Q: What are the target and the starting design, and how do they sit together?

A: The target is a DNA-binding protein, or possibly one domain of it, from an unclassified Cryobacterium: MRTYNGPRALTPAEVAEKTGFAAQTLANWRGLGKGPAFYKVGRLVRYDEVILDAWIAELRGGPTPKPHKNPTTPHN

The binder is a nanobody: DVQLVESGGGLVQPGGSLRLSCAYSGSIYGKPIVDWYRQAPGKERELVAGIQPPVGSYADSTNYADSVKGRFTISRDSAKNTVYLQMNSLKPEDTAVYYCNAMFWRGGRFQSYWGQGTQVTVSS

Modelled complex:
């Protein structure tokens, strides 16, 4: 199998390791439609790493997002 | 260090109401994801309700187990670092120890904190 040079598709276990959430927490959230976005390949659950990282960044409350180049659009 | 204190549990008649509080304090960075769980004797712990901070321009996202939809409401008072679970139309099957689980971003990961639980008893 060729090494993927772009963002990875992560398993639930890999997401748990990366984020610090318990794998059971992630599973509970999938059942409720909560938590990071996921998709299925057959019966297998996968997470797009880029989408996951963006989701994490929004939730961790990091630095205030920088204004648009033309600051005509307010940010929260 | 982060501390969680649940309160507001007690004994109530069927059809009654209680408001649980989950107050968090300590070395806090960012807004937590907060979930309420409950565990009745002899049963598995189950997720009851959750609240997630706004992402972008969105308001807090909330979710509920089917068994409590329409009866329970989760909310946040960020000024008080407190999440509430308003429980209306209580039934005997709501009897359980209720636990608050708060997840904060710390040390490059989300870290999960649990309170000691508060007993809710619904009995005639």
């Amino acid at each position: 199998m060729r090494t993927y040079n772009g963002p990875r598709a992560l398993t639930p276990a890999e997401v748990a390791e990366k984020t610090g959430f318990a794998a059971q927490t992630l599973a509970n959230w999938r059942g409720l439609g909560k938590g990071p976005a996921f998709y299925k390949v057959g019966r297998l659950v996968r997470y797009d790493e880029v989408i996951l990282d963006a989701w994490i960044a929004e939730l961790r409350g990091g630095p205030t997002p920088k204004p648009h180049k033309n600051p005509t659009t307010p940010h929260n | 260090d982060v501390q969680l204190v649940e309160s507001g549990g007690g004994l109530v008649q069927p059809g009654g109401s209680l408001r649980l509080s989950c107050a968090y304090s300590g070395s806090i960075y960012g807004k937590p994801i907060v979930d309420w769980y409950r565990q009745a004797p002899g049963k598995e712990r189950e997720l009851v309700a959750g609240i997630q901070p706004p992402v972008g321009s969105y308001a807090d996202s909330t979710n509920y187990a089917d068994s409590v939809k329409g009866r329970f409401t989760i909310s946040r008072d960020s000024a008080k670092n407190t999440v509430y679970l308003q429980m209306n139309s209580l039934k005997p099957e709501d009897t359980a120890v209720y636990y608050c689980n708060a997840m904060f971003w710390r040390g490059g990961r989300f870290q999960s904190y649990w309170g000691q639980g508060t007993q809710v008893t619904v009995s005639s």

Numbering is sequential along each chain. All structures and binding outcomes here are predictions, with no measured affinities behind them.

Binder I33, M103, W105 and F110 cover a hydrophobic patch made of target F21, W29, W55, I56 and L59. Binder D35 forms a hydrogen bond with target W29 and a salt bridge with target K34. CDR2 lies against target E58 and L59, while the framework reaches target N28, L32 and K34.

Q: The first candidate combines D35T, at that salt bridge, with I51L in CDR2, where isoleucine grazes target K34. How does it fare?

A: It is a poorer predicted binder, and the start remains the parent, the design that receives the next edits. No reliable pose emerges. Threonine lacks the charge to pair with target K34, a plausible cause, though I51L may contribute.

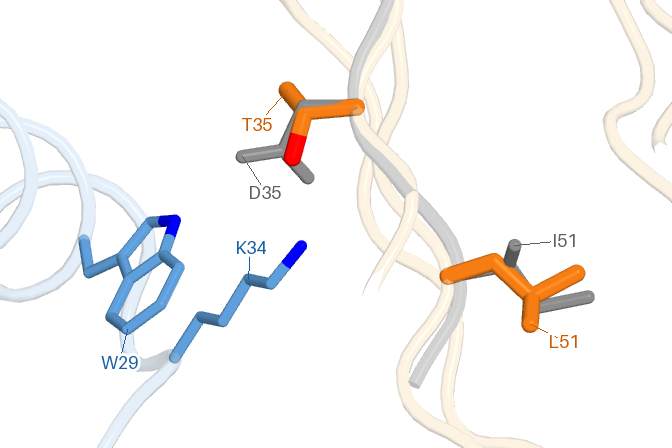
D35T and I51L near target W29 and K34, with old side chains gray, new ones orange and target residues blue. Throughout, dashed lines are the polar contacts of just the one model drawn; a bond that most other predictions lack is treated as absent in the text.

Q: What about K31G with V55L? Binder K31 in CDR1 brushes target L59, and V55 in CDR2 rests on target E58.

A: This is a far better predicted binder and becomes the parent. The pose shifts: binder L55 reaches target W55 as well as E58, binder N63 meets target L32, and G31 makes no lasting contact. Extra hydrophobic coverage may help, but neither edit can be credited alone.

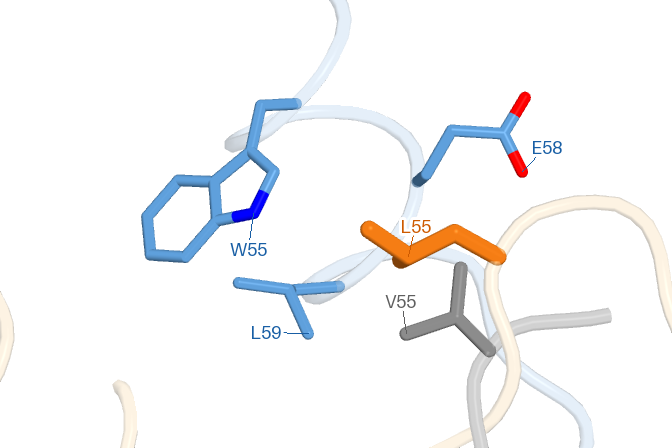
V55L beside target W55, E58 and L59.

Q: And D35Y with M103I? Binder D35 holds target W29 and K34, while M103 in CDR3 lies against target F21 and W29.

A: The candidate comes out far behind in the prediction, without a dependable pose. Tyrosine replaces a compact charge with a bulky ring, and branched isoleucine is less adaptable than methionine. Either could disrupt the fit around target W29.

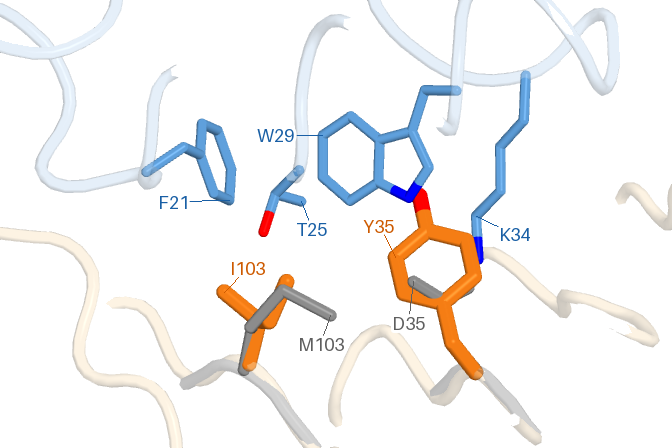
D35Y and M103I among target F21, T25, W29 and K34.

Q: How does G31K with P53A do? Binder G31 has no stable contact, and P53 in CDR2 sits on target L59.

A: The pair is predicted to be tolerated, with no gain, so the parent stays. K31 finds no lasting partner and A53 only skims target L59. In a shifted pose, binder L55 leaves target W55, while R109 hydrogen-bonds to the target E17 backbone. Neither edited position appears to be an anchor.

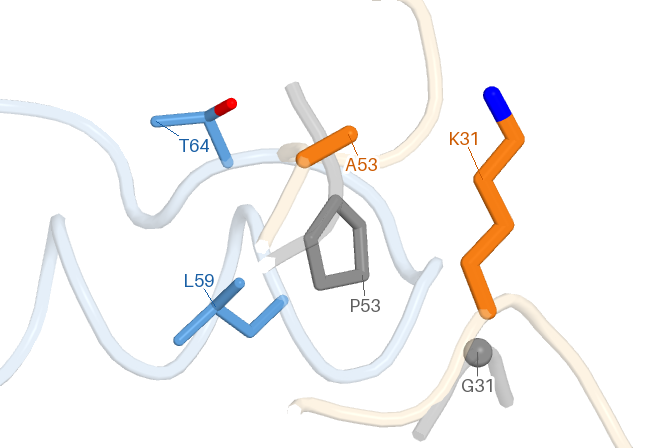
P53A and G31K with target L59 and T64.

Q: Suppose P53A comes with G50N instead? Binder G50 in CDR2 lightly touches target L32 and K34.

A: That makes a much poorer predicted binder. N50 brushes target W29, L32 and K34, and the pose moves. Binder S61 gains a hydrogen bond to target K34, but D35 loses its salt bridge and N63 its bond to the target G33 backbone. Since P53A was tolerated in the previous pair, crowding by asparagine is the likelier cause.

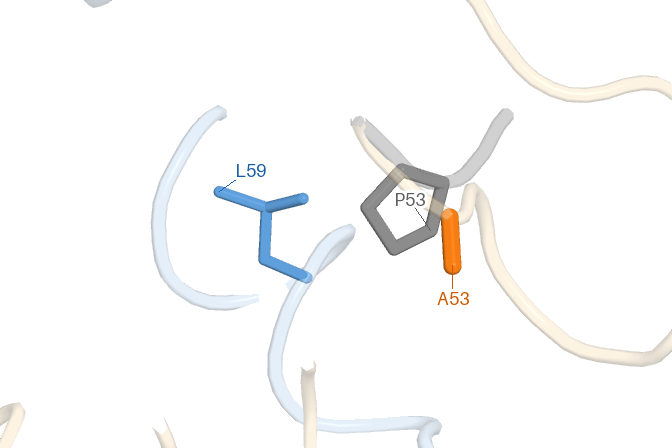
P53A next to target L59.

Q: What happens with I33L and G50D? Binder I33 in CDR1 contacts target F21, W29 and L59, and G50 lies near target L32 and K34.

A: They are predicted to be severely damaging, and no convincing pose forms. Aspartate might seem a good partner for target K34, but it needs room and would bring a second negative charge near binder D35. Position 50 may simply be too tight, although I33L is not cleared by this pair.

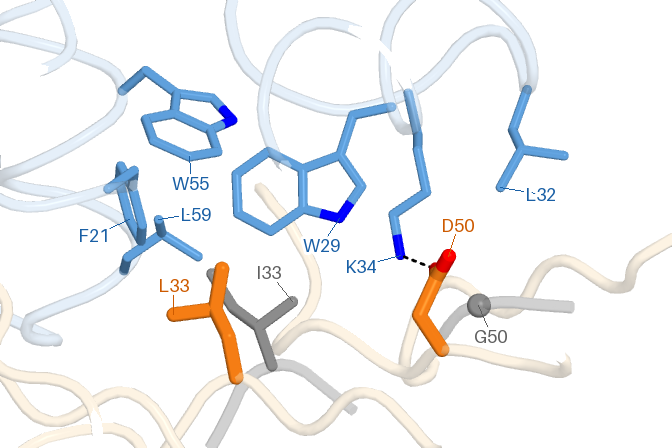
I33L and G50D amid target F21, W29, L32, K34, W55 and L59.

Q: And I33V with L55F? Binder I33 sits in the hydrophobic patch, and L55 leans on target W55 and E58.

A: In the prediction this comes out behind. As the pose shifts, V33 keeps target W29 and L59 but loses F21, while binder F55 adds target A54. The shorter valine may underfill the patch, or the added ring may be at fault.

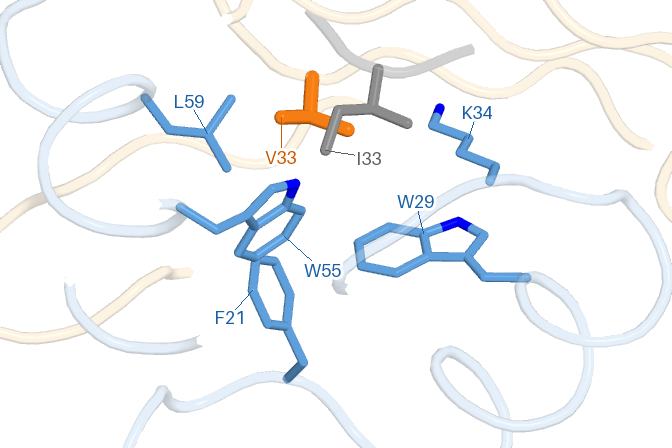
I33V with target F21, W29, K34, W55 and L59.

Q: What does L55G do alone, removing the side chain that meets target W55 and E58?

A: It comes out level in the prediction, and the parent stays. G55 scarcely reaches target E58, but in the shifted pose binder S57 hydrogen-bonds to that residue and binder Y58 settles on target W55. The neighbours seem to compensate for the missing leucine.

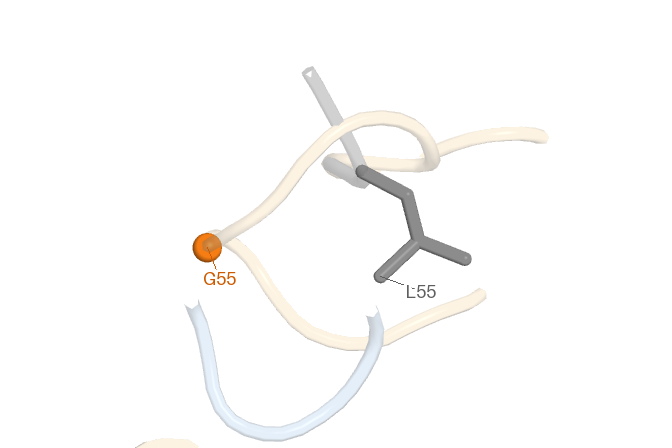
L55G, with the old binder laid onto the new pose.

Q: What about Y29L in CDR1, where tyrosine grazes target T64 and P65?

A: It is neither a better nor a poorer predicted binder, and is not kept. L29 has no persistent contact, suggesting the tyrosine contributes little. The pose moves, and binder R109 again bonds to the target E17 backbone.

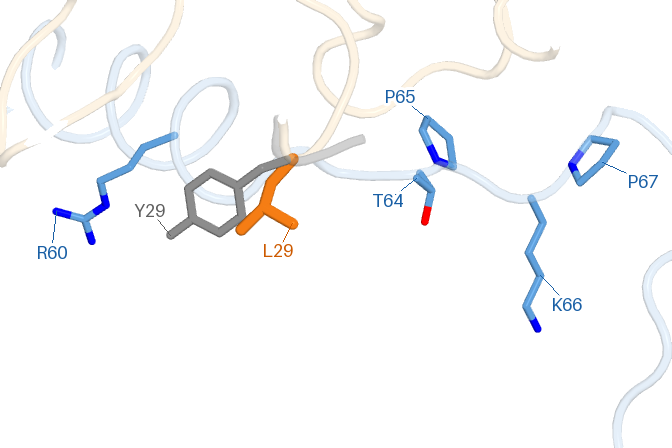
Y29L near target R60, T64, P65, K66 and P67.

Q: How do I51Y and R106A fare? Binder I51 hydrogen-bonds through its backbone to target K34, and R106 in CDR3 has no regular contact.

A: Together they are predicted to be advantageous, giving a new parent. Y51 keeps the backbone bond and A106 stays clear of the target. The pose shifts, with binder L55 leaving target W55 and R109 bonding to the target E17 backbone. That bond also appears in candidates that gain nothing, so the contacts leave the improvement unexplained.

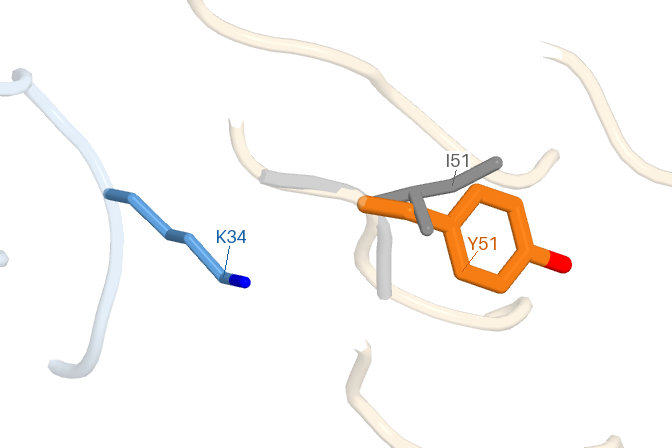
I51Y beside target K34.

Q: And Y51F with F110S? Binder Y51 has its bond to target K34, while F110 in CDR3 covers target F21, I56 and L59 and pairs backbones with T19.

A: A poorer predicted binder results. Both backbone bonds survive, but S110 rests on target G20 and F21, giving up I56 and L59. Binder W105 gains target T19 and F21 as the pose shifts, while P53 and R109 lose packing. Removing a ring from the hydrophobic patch probably costs more than removing the tyrosine hydroxyl.

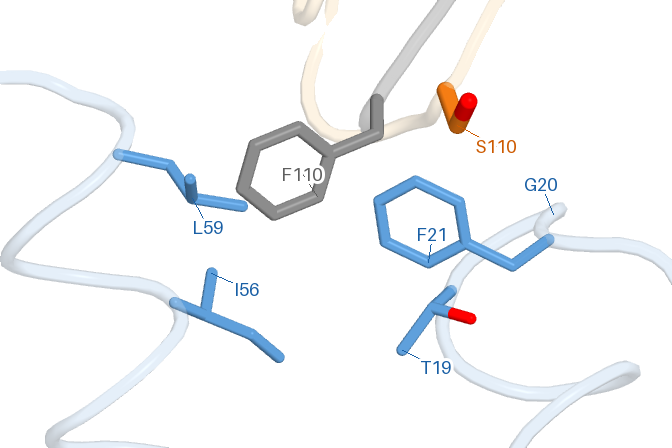
F110S with target T19, G20, F21, I56 and L59.

Q: What of I33L with Q52N? Binder I33 touches target F21, W29 and L59, and Q52 in CDR2 lies on target W55.

A: The edits are predicted to be tolerated, but are not carried forward. L33 keeps the same partners, and N52 trades target W55 for packing and a hydrogen bond with target K34. Leucine apparently fits here, which points to G50D as the earlier problem.

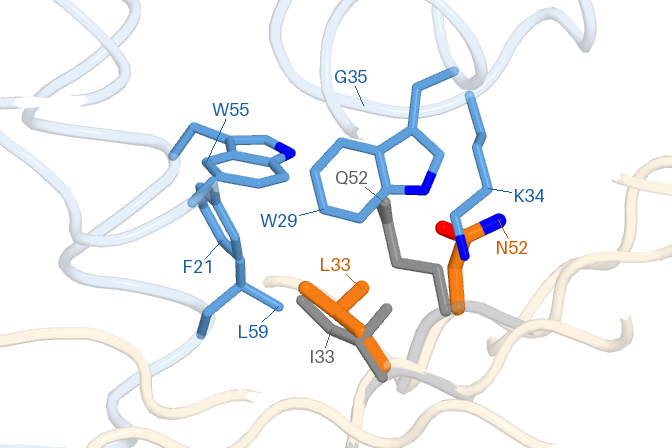
I33L and Q52N among target F21, W29, K34, G35, W55 and L59.

Q: What if that same isoleucine takes the single edit I33P?

A: The candidate falls far behind in the prediction and has no trustworthy pose. Proline reaches less far into the patch, lacks a backbone NH and constrains the chain, which could also displace nearby binder D35.

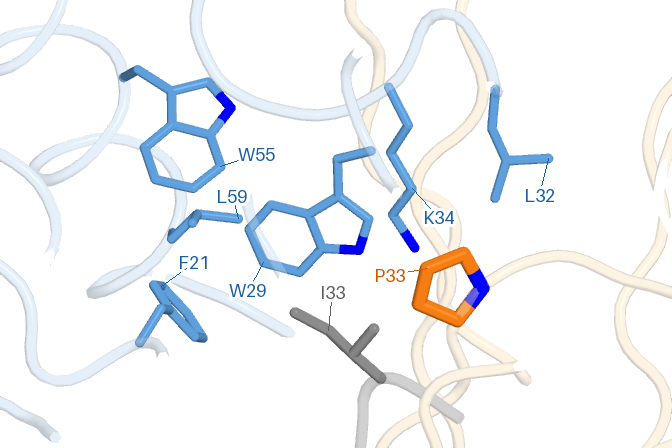
I33P facing target F21, W29, L32, K34, W55 and L59.

Q: And P53R, replacing the proline that rests on target L59?

A: Predicted binding is about unchanged, so the parent stands. R53 only brushes target L59. Binder Q52 takes over from L55 against that leucine, and L55 replaces G56 in backbone bonding to target E58. The loop seems able to redistribute its contacts.

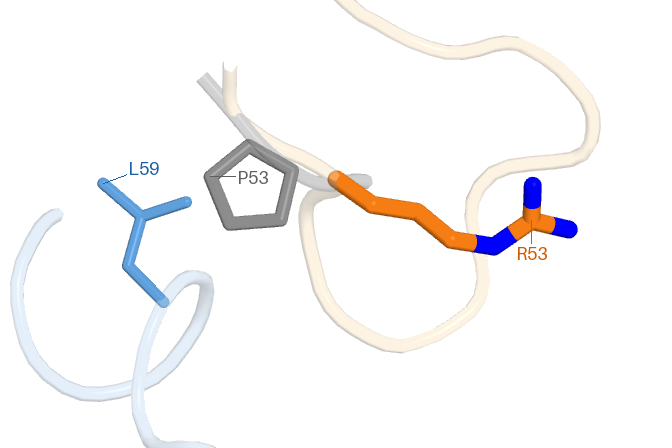
P53R next to target L59.

Q: How about Q52Y, where the binder's glutamine lies against target W55?

A: It is predicted to be highly damaging, with no credible pose. A ring might be expected to stack on tryptophan, but the space between target W55 and K34 may suit only slimmer side chains such as glutamine and asparagine.

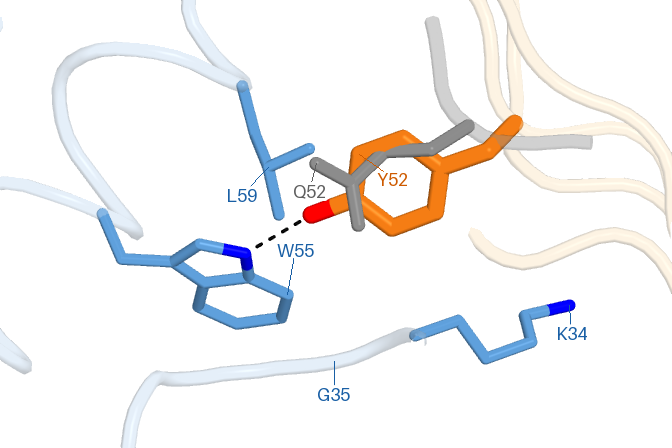
Q52Y near target K34, G35, W55 and L59.

Q: What about D35S with R109I? Binder D35 engages target W29 and K34, and R109 in CDR3 lies on target G20 and bonds to the E17 backbone.

A: This is a far poorer predicted binder, lacking any settled pose. Serine cannot form the salt bridge, and isoleucine's side chain cannot donate a hydrogen bond. Every candidate replacing D35 loses ground, which implicates the aspartate, though each carries a second edit.

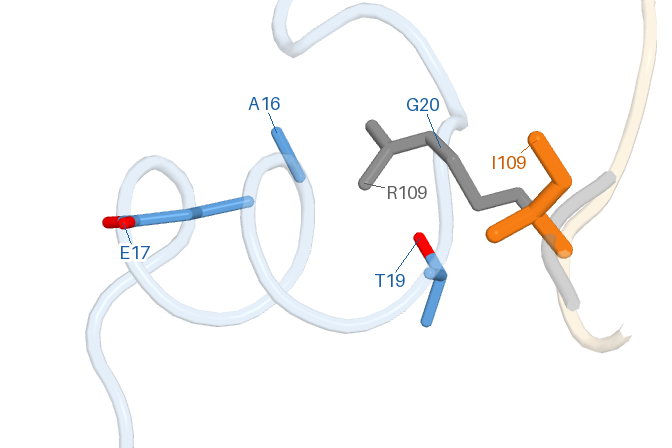
R109I near target A16, E17, T19 and G20.

Q: And I33F with F110L? Both old binder residues touch target F21 and L59, with I33 also on target W29 and F110 on target I56 and T19.

A: The prediction puts this far behind, and yields no reliable pose. Both positions stay hydrophobic, so shape probably matters: a ring may crowd position 33, and leucine may underfill position 110.

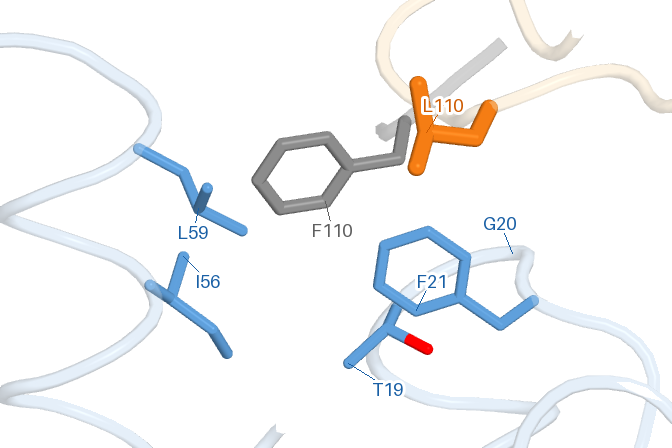
F110L with target T19, G20, F21, I56 and L59.

Q: What does L55G do on the current parent, where the leucine contacts target E58 and L59?

A: Here it comes out ahead in the prediction and is kept. G55 just grazes target E58, while binder S57 hydrogen-bonds to that glutamate through both backbone and side chain, and Q52 packs against target L59. Glycine may let the loop settle closer. The edit was neutral before I51Y and R106A, so its value appears to depend on context.

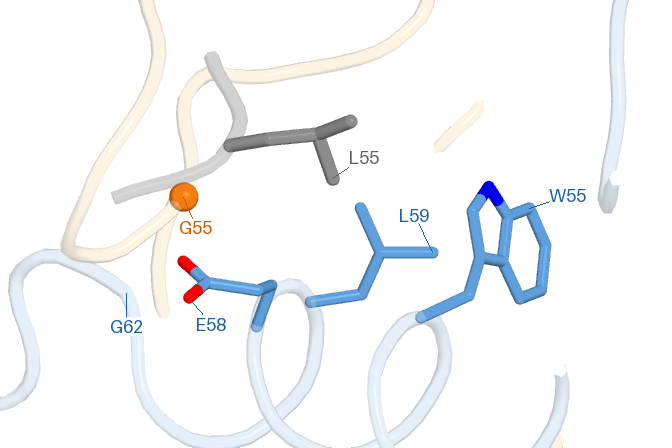
L55G beside target W55, E58, L59 and G62.

Q: Which design is best overall?

A: That last candidate, which differs from the start by K31G, I51Y, V55G and R106A: DVQLVESGGGLVQPGGSLRLSCAYSGSIYGGPIVDWYRQAPGKERELVAGYQPPGGSYADSTNYADSVKGRFTISRDSAKNTVYLQMNSLKPEDTAVYYCNAMFWAGGRFQSYWGQGTQVTVSS

It is a far better predicted binder than the start, with a moderately confident modelled interface.

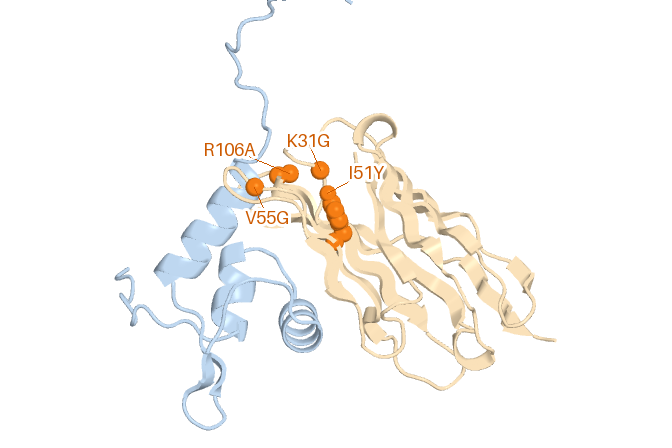
The final complex, with the target pale blue, the binder pale orange and side chains that differ from the start as orange spheres.

Q: What does this target want from a binder?

A: The predictions favor well-fitted hydrophobic side chains over target F21, W29, I56 and L59: isoleucine or leucine at binder position 33 and phenylalanine at 110, supported by M103 and W105. Beside them, they favor aspartate at 35 for target W29 and K34, room-saving glycine at 50, and a slim amide at 52. With Y51 and A106 present, they prefer glycine at 55, with binder S57 bonding to target E58. Binder positions 29, 31 and 53 look permissive.

They disfavor proline at 33 and tyrosine at 52 most directly. Paired edits also caution against losing the charge at 35, adding a side chain at 50, shrinking or enlarging 33, and removing the ring at 110.